# Fitting a nanobody to a positively charged helical surface

How does a binder grip a surface that mixes positive charge with nonpolar patches? The target here, a bacterial HTH cro/C1-type domain-containing protein, poses that problem. Its helices present Lys13, Arg16, Lys17, Arg39 and Arg42, along with polar Gln23 and Ser38. Pro34, Leu35 and the loop residue Ile33 supply the nonpolar patch.

Target sequence: MAYTLNMTPTALKTWRKRNSYSQGRLAKILGVIPLTVSRWERGVRVIPSFLHLALRCLELEGGELKARVRKRKRR

Starting nanobody: QVQLQESGGGLVQAGGSLRLSCAASGNITSDNEMGWYRQAPGKEREFVAGIQLGYTDYADSVKGRFTISRDNAKNTVYLQMNSLKPEDTAVYYCAAYDDDTDTEYWGQGTQVTVSS

Modelled complex:
Amino acid sequence: MAYTLNMTPTALKTWRKRNSYSQGRLAKILGVIPLTVSRWERGVRVIPSFLHLALRCLELEGGELKARVRKRKRR
Amino acid sequence: QVQLQESGGGLVQAGGSLRLSCAASGNITSDNEMGWYRQAPGKEREFVAGIQLGYTDYADSVKGRFTISRDNAKNTVYLQMNSLKPEDTAVYYCAAYDDDTDTEYWGQGTQVTVSS
């Protein structure tokens, strides 16, 4: 359980690329500057222990956003 | 392949100014973080300033005195250093981080010496 609470630099980068986020776009959504995301992924800045929760939320919102867009097109 | 070339270092009196340049070759764009680091004799290399997508960040010791900027057309990053102090004396290194290849690139460094 320990390392699932502390996202690794590699895990963050893999997640970001898998979900098609640039460092700039992810930073904007998280309310940080792009340099912060870059430094997290390079391991030179400690990744907040809660970041995995924010990323999970983004996954869920991404699914909801796609559903909303489809409903709008039907109207 | 990315190459970084620093220039603009030299000897300057305290209170003076210098502008460092770092020309990047290869596929480095504003999407990639670039920055300046410095290393004084007998000390560890330390962060000075960084830039990515127009956002900037500075070490506390240089805030208000140093300004990082980028010319995207020339693929060149600048460090304007004002109100220089003897403690700013160091070798200044340019760095770039290529997200596509997960590669860090470093220049050879340029010496900045601030005399009192």

Numbering runs sequentially along each chain, without an antibody numbering scheme. All structures and binding effects here are computational predictions, not laboratory measurements. Each candidate carries substitutions in the nanobody and is compared with the working design, the best so far.

## 1. Candidate D57T+Y97S

Briefly, what does D57T+Y97S do to binding?

Prediction: It impairs binding greatly, leaving no reliable pose. In the starting nanobody, Asp57 in CDR2 forms a salt bridge with target Arg39, while Tyr97 in CDR3 lies against target Arg42 and hydrogen-bonds to it. Threonine lacks the charge and serine the ring, so either loss could matter.

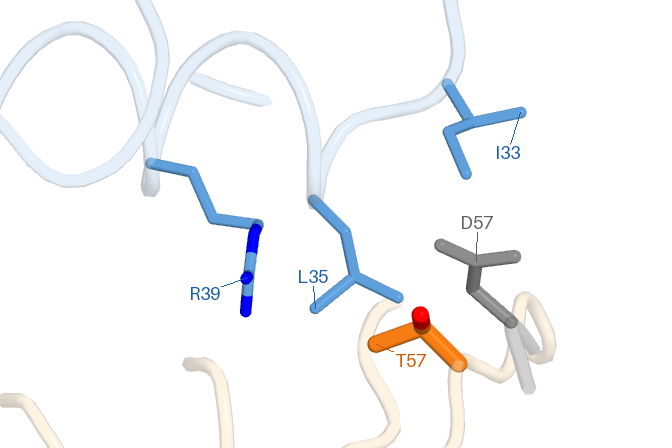
D57T near target Ile33, Leu35 and Arg39, with the old side chain gray, the new one orange and target residues blue. These views use one predicted model apiece and draw its polar contacts as dashes; the discussion ignores those that don't recur across predictions.

## 2. Candidate Y55F+D99Q

Would Y55F+D99Q bind more strongly or more weakly?

Prediction: More strongly, it seems. In CDR2, Phe55 covers target Ile33 and Pro34 as tyrosine does. In CDR3, Asp99 pairs with target Arg16 and Lys17 but sits near the like-charged Glu41. Neutral Gln99 trades those salt bridges for hydrogen bonds to Arg16, Lys17 and the Gln23 backbone, plausibly relieving repulsion too.

Binder Tyr37 and Asp100 also gain hydrogen bonds, while Asp102 loses its salt bridge to target Lys13. This pair alone cannot show which substitution helps, but both enter the working design.

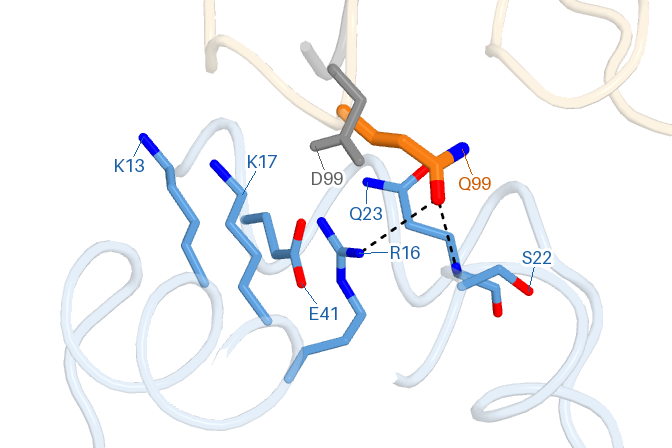
D99Q with target Lys13, Arg16, Lys17, Gln23 and Glu41.

## 3. Candidate Y97F

Is Y97F something I'd regret ordering?

Prediction: No, it improves binding and joins the working design. By now Tyr97 rests on target Arg42 without a hydrogen bond, and phenylalanine keeps that contact. Shedding a hydroxyl that has no partner on the target may make the ring easier to bury, although binder Tyr37 loses its hydrogen bond to Arg42.

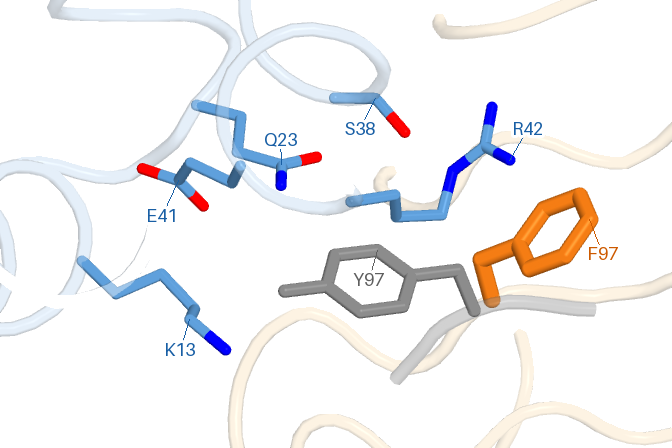
Y97F with target Ser38, Glu41 and Arg42.

## 4. Candidate L53P

Is L53P favourable or unfavourable for binding?

Prediction: Strongly unfavourable, and the complex can no longer be modelled with confidence. Leu53 in CDR2 sits against target Pro34. Proline is shorter, restricts the backbone and lacks an amide hydrogen, so it may distort the loop as well as give up that contact.

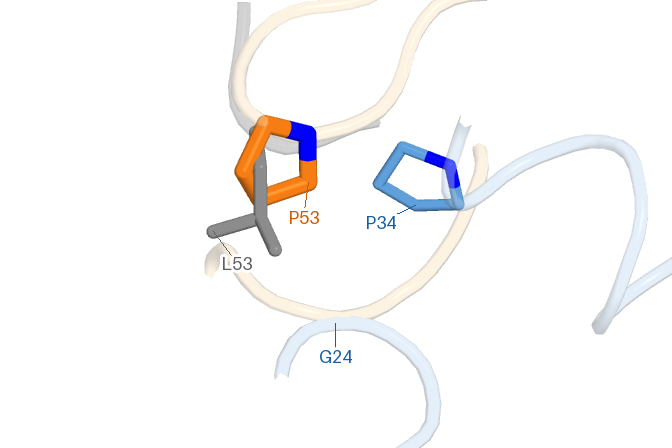
L53P, laid onto the working design's pose, with target Gly24 and Pro34.

## 5. Candidate D57E

In short, how does D57E affect binding?

Prediction: It has little effect, so Asp57 stays. The longer glutamate preserves the packing and salt bridge with target Arg39 and also reaches Arg45. Either acid seems adequate, and an extra salt bridge need not bring a net gain.

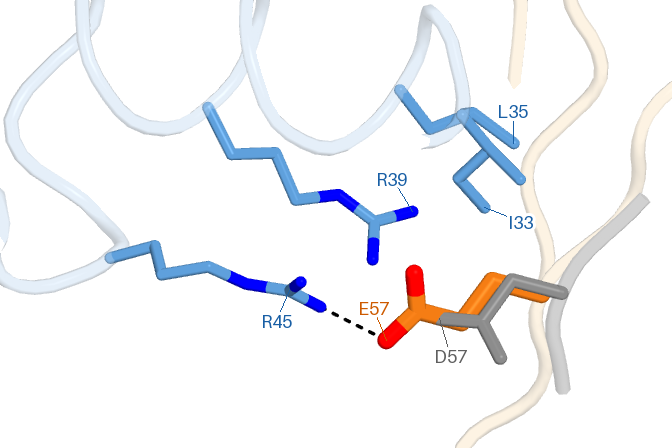
D57E with target Ile33, Leu35, Arg39 and Arg45.

## 6. Candidate Q52M

Would Q52M make a stronger or a weaker binder?

Prediction: Neither; it seems equivalent, and Gln52 stays. This CDR2 glutamine hydrogen-bonds to target Gln23 and the Leu35 backbone while touching Pro34 and Leu35. Methionine gives up those bonds but fits against all three residues, suggesting that nonpolar contact can compensate.

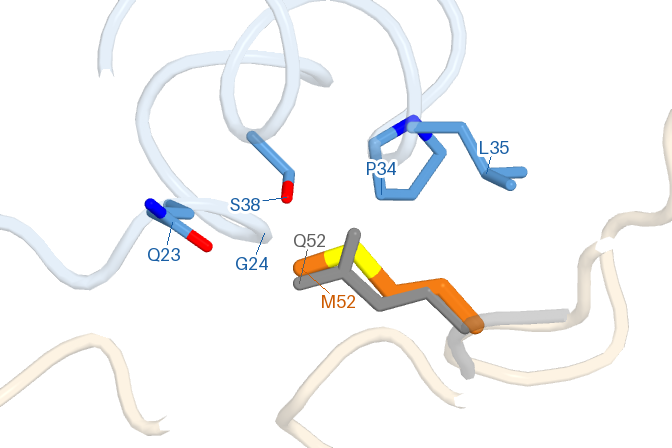
Q52M with target Gln23, Pro34 and Leu35.

## 7. Candidate T56K+D102Y

Would I regret ordering T56K+D102Y?

Prediction: Probably; binding gets worse. Position 56 in CDR2 only grazes the target, as threonine or lysine. In CDR3, Tyr102 still touches target Lys13 but cannot keep aspartate's salt bridge to Lys17, and binder Gln99 loses its backbone hydrogen bond there too. Both substitutions make the nanobody more positive, which may suit this target poorly.

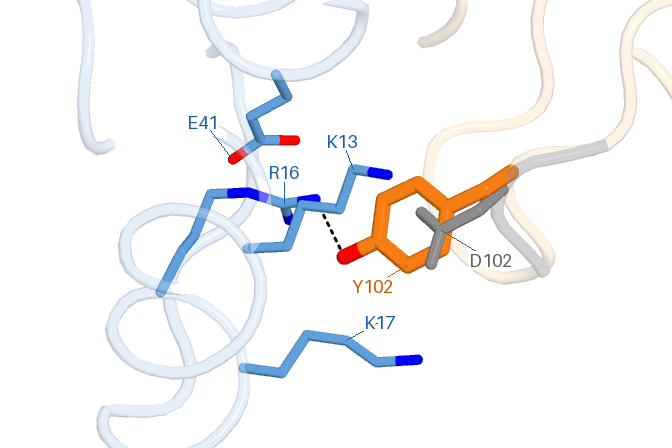
D102Y with target Lys13, Arg16 and Lys17.

## 8. Candidate E33R+D100E

Does E33R+D100E favour or disfavour binding?

Prediction: It disfavours binding sharply, and no dependable pose emerges. Glu33 in CDR1 bridges target Arg39 and Arg42, hydrogen-bonds to Ser38 and touches Leu35. An arginine here would face two like charges. That is the likelier problem, since Asp100 in CDR3 meets target Lys17 through a backbone hydrogen bond, though the substitutions are not separated.

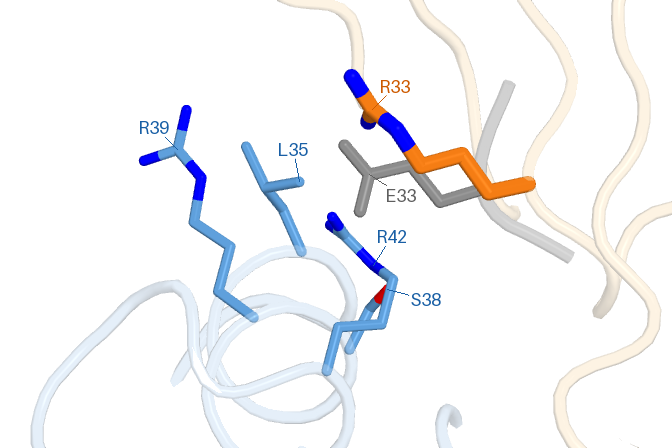
E33R with target Leu35, Ser38, Arg39 and Arg42.

## 9. Candidate F55Y

Briefly, what does F55Y mean for binding?

Prediction: Essentially no change, so Phe55 stays. Both rings cover target Ile33 and Pro34, and the hydroxyl seems unimportant. This reversal suggests that D99Q supplies most of the gain in candidate 2.

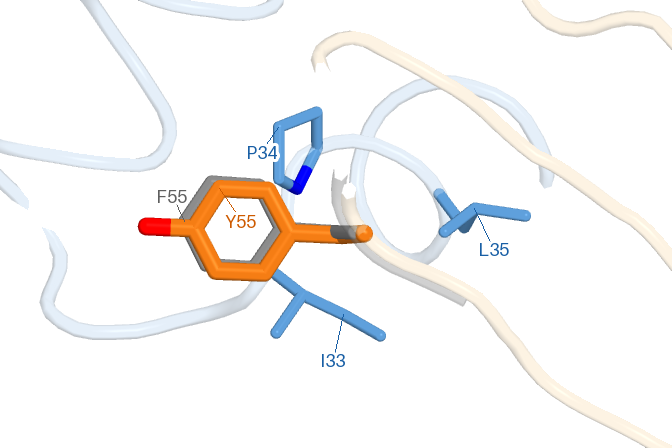
F55Y with target Ile33, Pro34 and Leu35.

## 10. Candidate Q52K

Would the Q52K variant bind more tightly or less tightly?

Prediction: Less tightly, it seems. Lysine keeps a hydrogen bond to target Gln23 and contact with Pro34 and Leu35, but loses the bond to the Leu35 backbone. Binder Gln99 also loses its hydrogen bonds to Arg16 and Gln23, although binder Asp102 regains a salt bridge with Lys13. Because methionine manages without the Leu35 bond, the added charge and the disturbance of CDR3 are likelier causes.

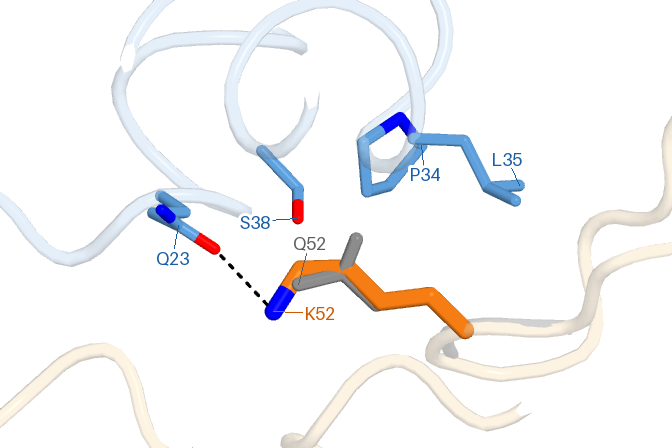
Q52K with target Gln23, Pro34, Leu35 and Ser38.

## 11. Candidate F97D+D102Y

Is F97D+D102Y an order I'd regret?

Prediction: Very probably; binding gets much worse, with no trustworthy pose. The pair removes the ring against target Arg42 and the acid paired with target Lys17. Aspartate might seem a natural partner for arginine, but it does not rescue this combination.

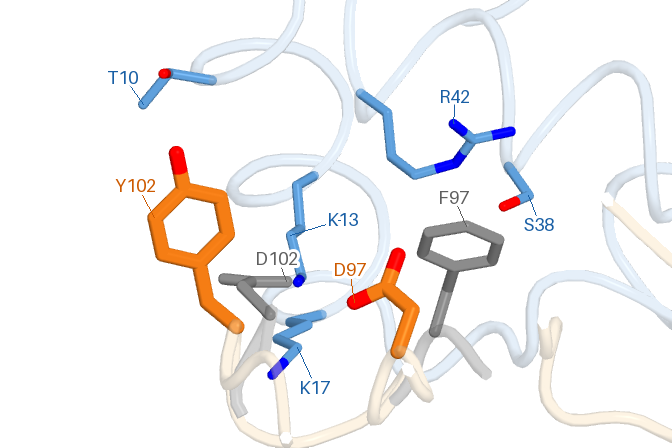
F97D+D102Y with target Lys13, Lys17, Ser38 and Arg42.

## 12. Candidate G50D+Q52H

Is G50D+Q52H helpful or harmful to binding?

Prediction: Very harmful, and the binding arrangement becomes uncertain. Gly50 in CDR2 lies just within reach of target Leu35 and Arg39, where a side chain may lack room. Histidine may also be too rigid to reproduce glutamine's fit against target Gln23, Pro34 and Leu35. Either could be responsible.

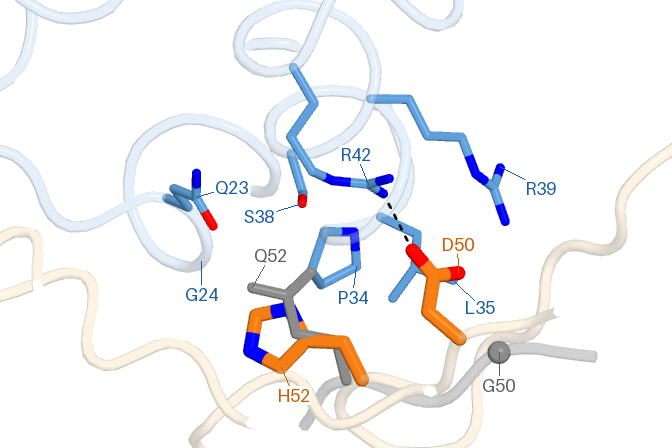
G50D+Q52H with target Gln23, Pro34, Leu35 and Arg39.

## 13. Candidate F97N

Put simply, what does F97N do to binding?

Prediction: It impairs binding. Asparagine still touches target Arg42, so the mere presence of a contact does not explain the difference. A broad aromatic face probably suits arginine's flat, charged end better than a small amide does.

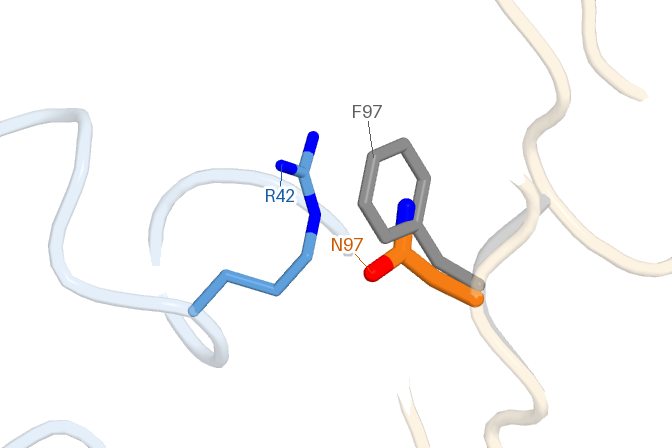
F97N with target Arg42.

## 14. Candidate F97P+D100E

Would F97P+D100E be a stronger or a weaker candidate?

Prediction: Much weaker, it seems. Pro97 still touches target Arg42, and Glu100 retains the backbone bond to target Lys17. However, binder Glu33 loses its salt bridge to Arg39, and binder Gln99 loses hydrogen bonds to Arg16 and Lys17. New polar contacts from binder Tyr37 and Asp102 do not make up for this. Proline may reshape CDR3, though D100E could contribute.

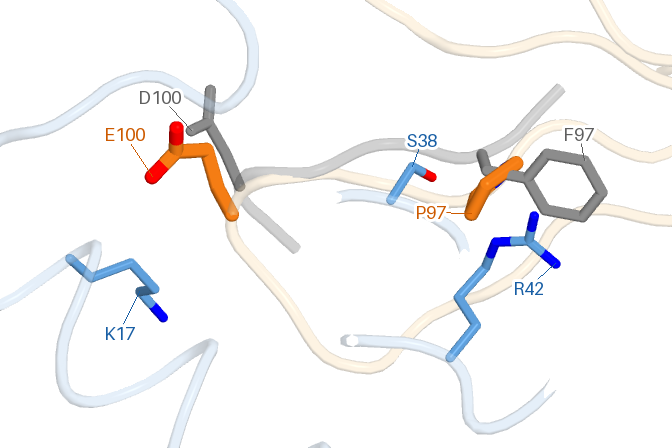
F97P+D100E with target Lys17, Ser38 and Arg42.

## 15. Candidate E33L+F55I

Might I regret ordering E33L+F55I?

Prediction: Very likely; binding falls steeply. Leu33 keeps contact with target Leu35 but forfeits both arginine salt bridges and the Ser38 hydrogen bond. Ile55 still meets target Ile33 and Pro34, yet binder Leu53 slips off Pro34 and binder Asp57 shifts its packing from Arg39 to Ile33. Losing glutamate's network is the likely main cost, although neither substitution is tested alone.

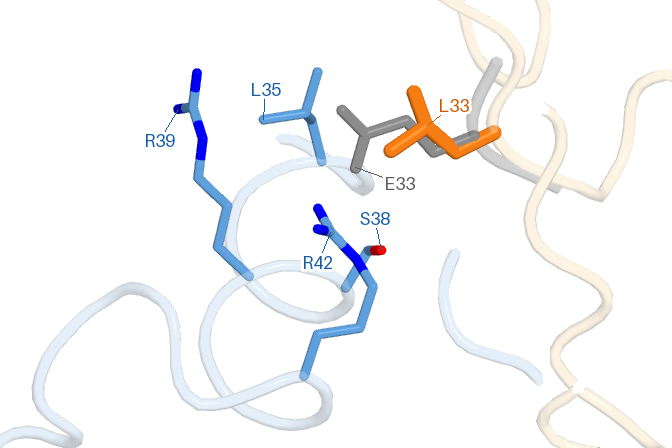
E33L with target Leu35, Ser38, Arg39 and Arg42.

## 16. Candidate D57H

Is D57H favourable or unfavourable for binding?

Prediction: Unfavourable. Histidine loses the salt bridge and only brushes target Leu35 and Arg39, while the binder's framework Phe47 also loses contact with Arg39. Since glutamate is tolerated, negative charge appears to matter more here than exact length.

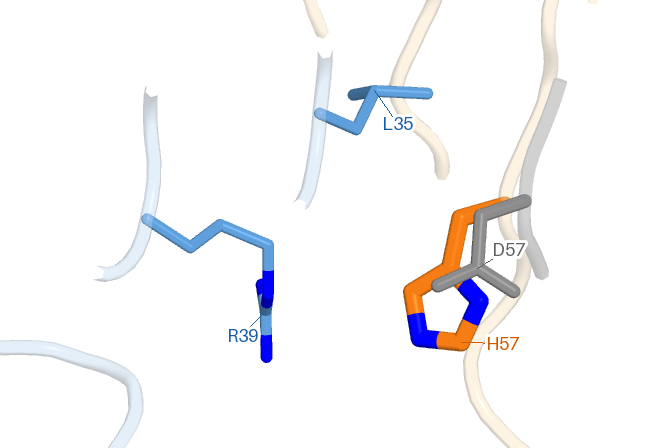
D57H with target Leu35 and Arg39.

## What this target wants

The best design is candidate 3, carrying Y55F+Y97F+D99Q. It is predicted to bind far better than the starting nanobody, with a confidently modelled interface.

Final sequence: QVQLQESGGGLVQAGGSLRLSCAASGNITSDNEMGWYRQAPGKEREFVAGIQLGFTDYADSVKGRFTISRDNAKNTVYLQMNSLKPEDTAVYYCAAFDQDTDTEYWGQGTQVTVSS

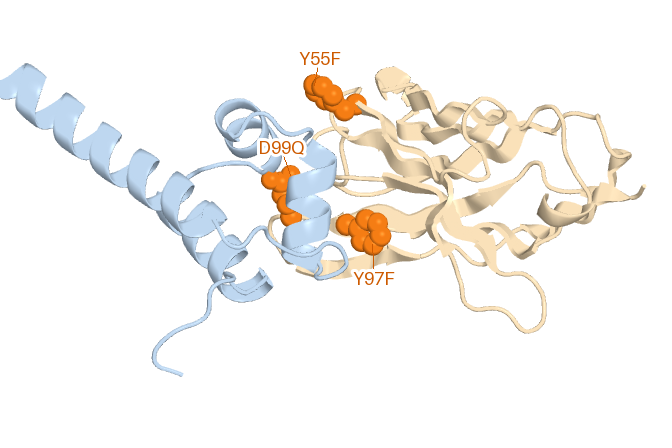
The final complex, with the target pale blue, the nanobody pale orange and side chains that differ from the start as orange spheres.

The predictions favour acids aimed at the target's arginines: binder Glu33 between Arg39 and Arg42, and aspartate or glutamate at binder position 57 beside Arg39, which binder Phe47 also touches. Against Arg42, they prefer phenylalanine at position 97 to tyrosine or asparagine.

Around target Ile33, Pro34 and Leu35, they favour a binder with Leu53, either phenylalanine or tyrosine at 55, and neutral, flexible glutamine or methionine at 52.

Charge matching appears to be local. Near target Glu41, the binder seems better served by hydrogen-bonding Gln99 than by aspartate, while its Asp100 backbone and Asp102 side chain engage target Lys17.

The predictions discourage proline at binder position 53, lysine at 52 and histidine at 57. With less certainty, because these substitutions come in pairs, they also argue against replacing Glu33 or Asp102, enlarging Gly50, or putting proline at 97.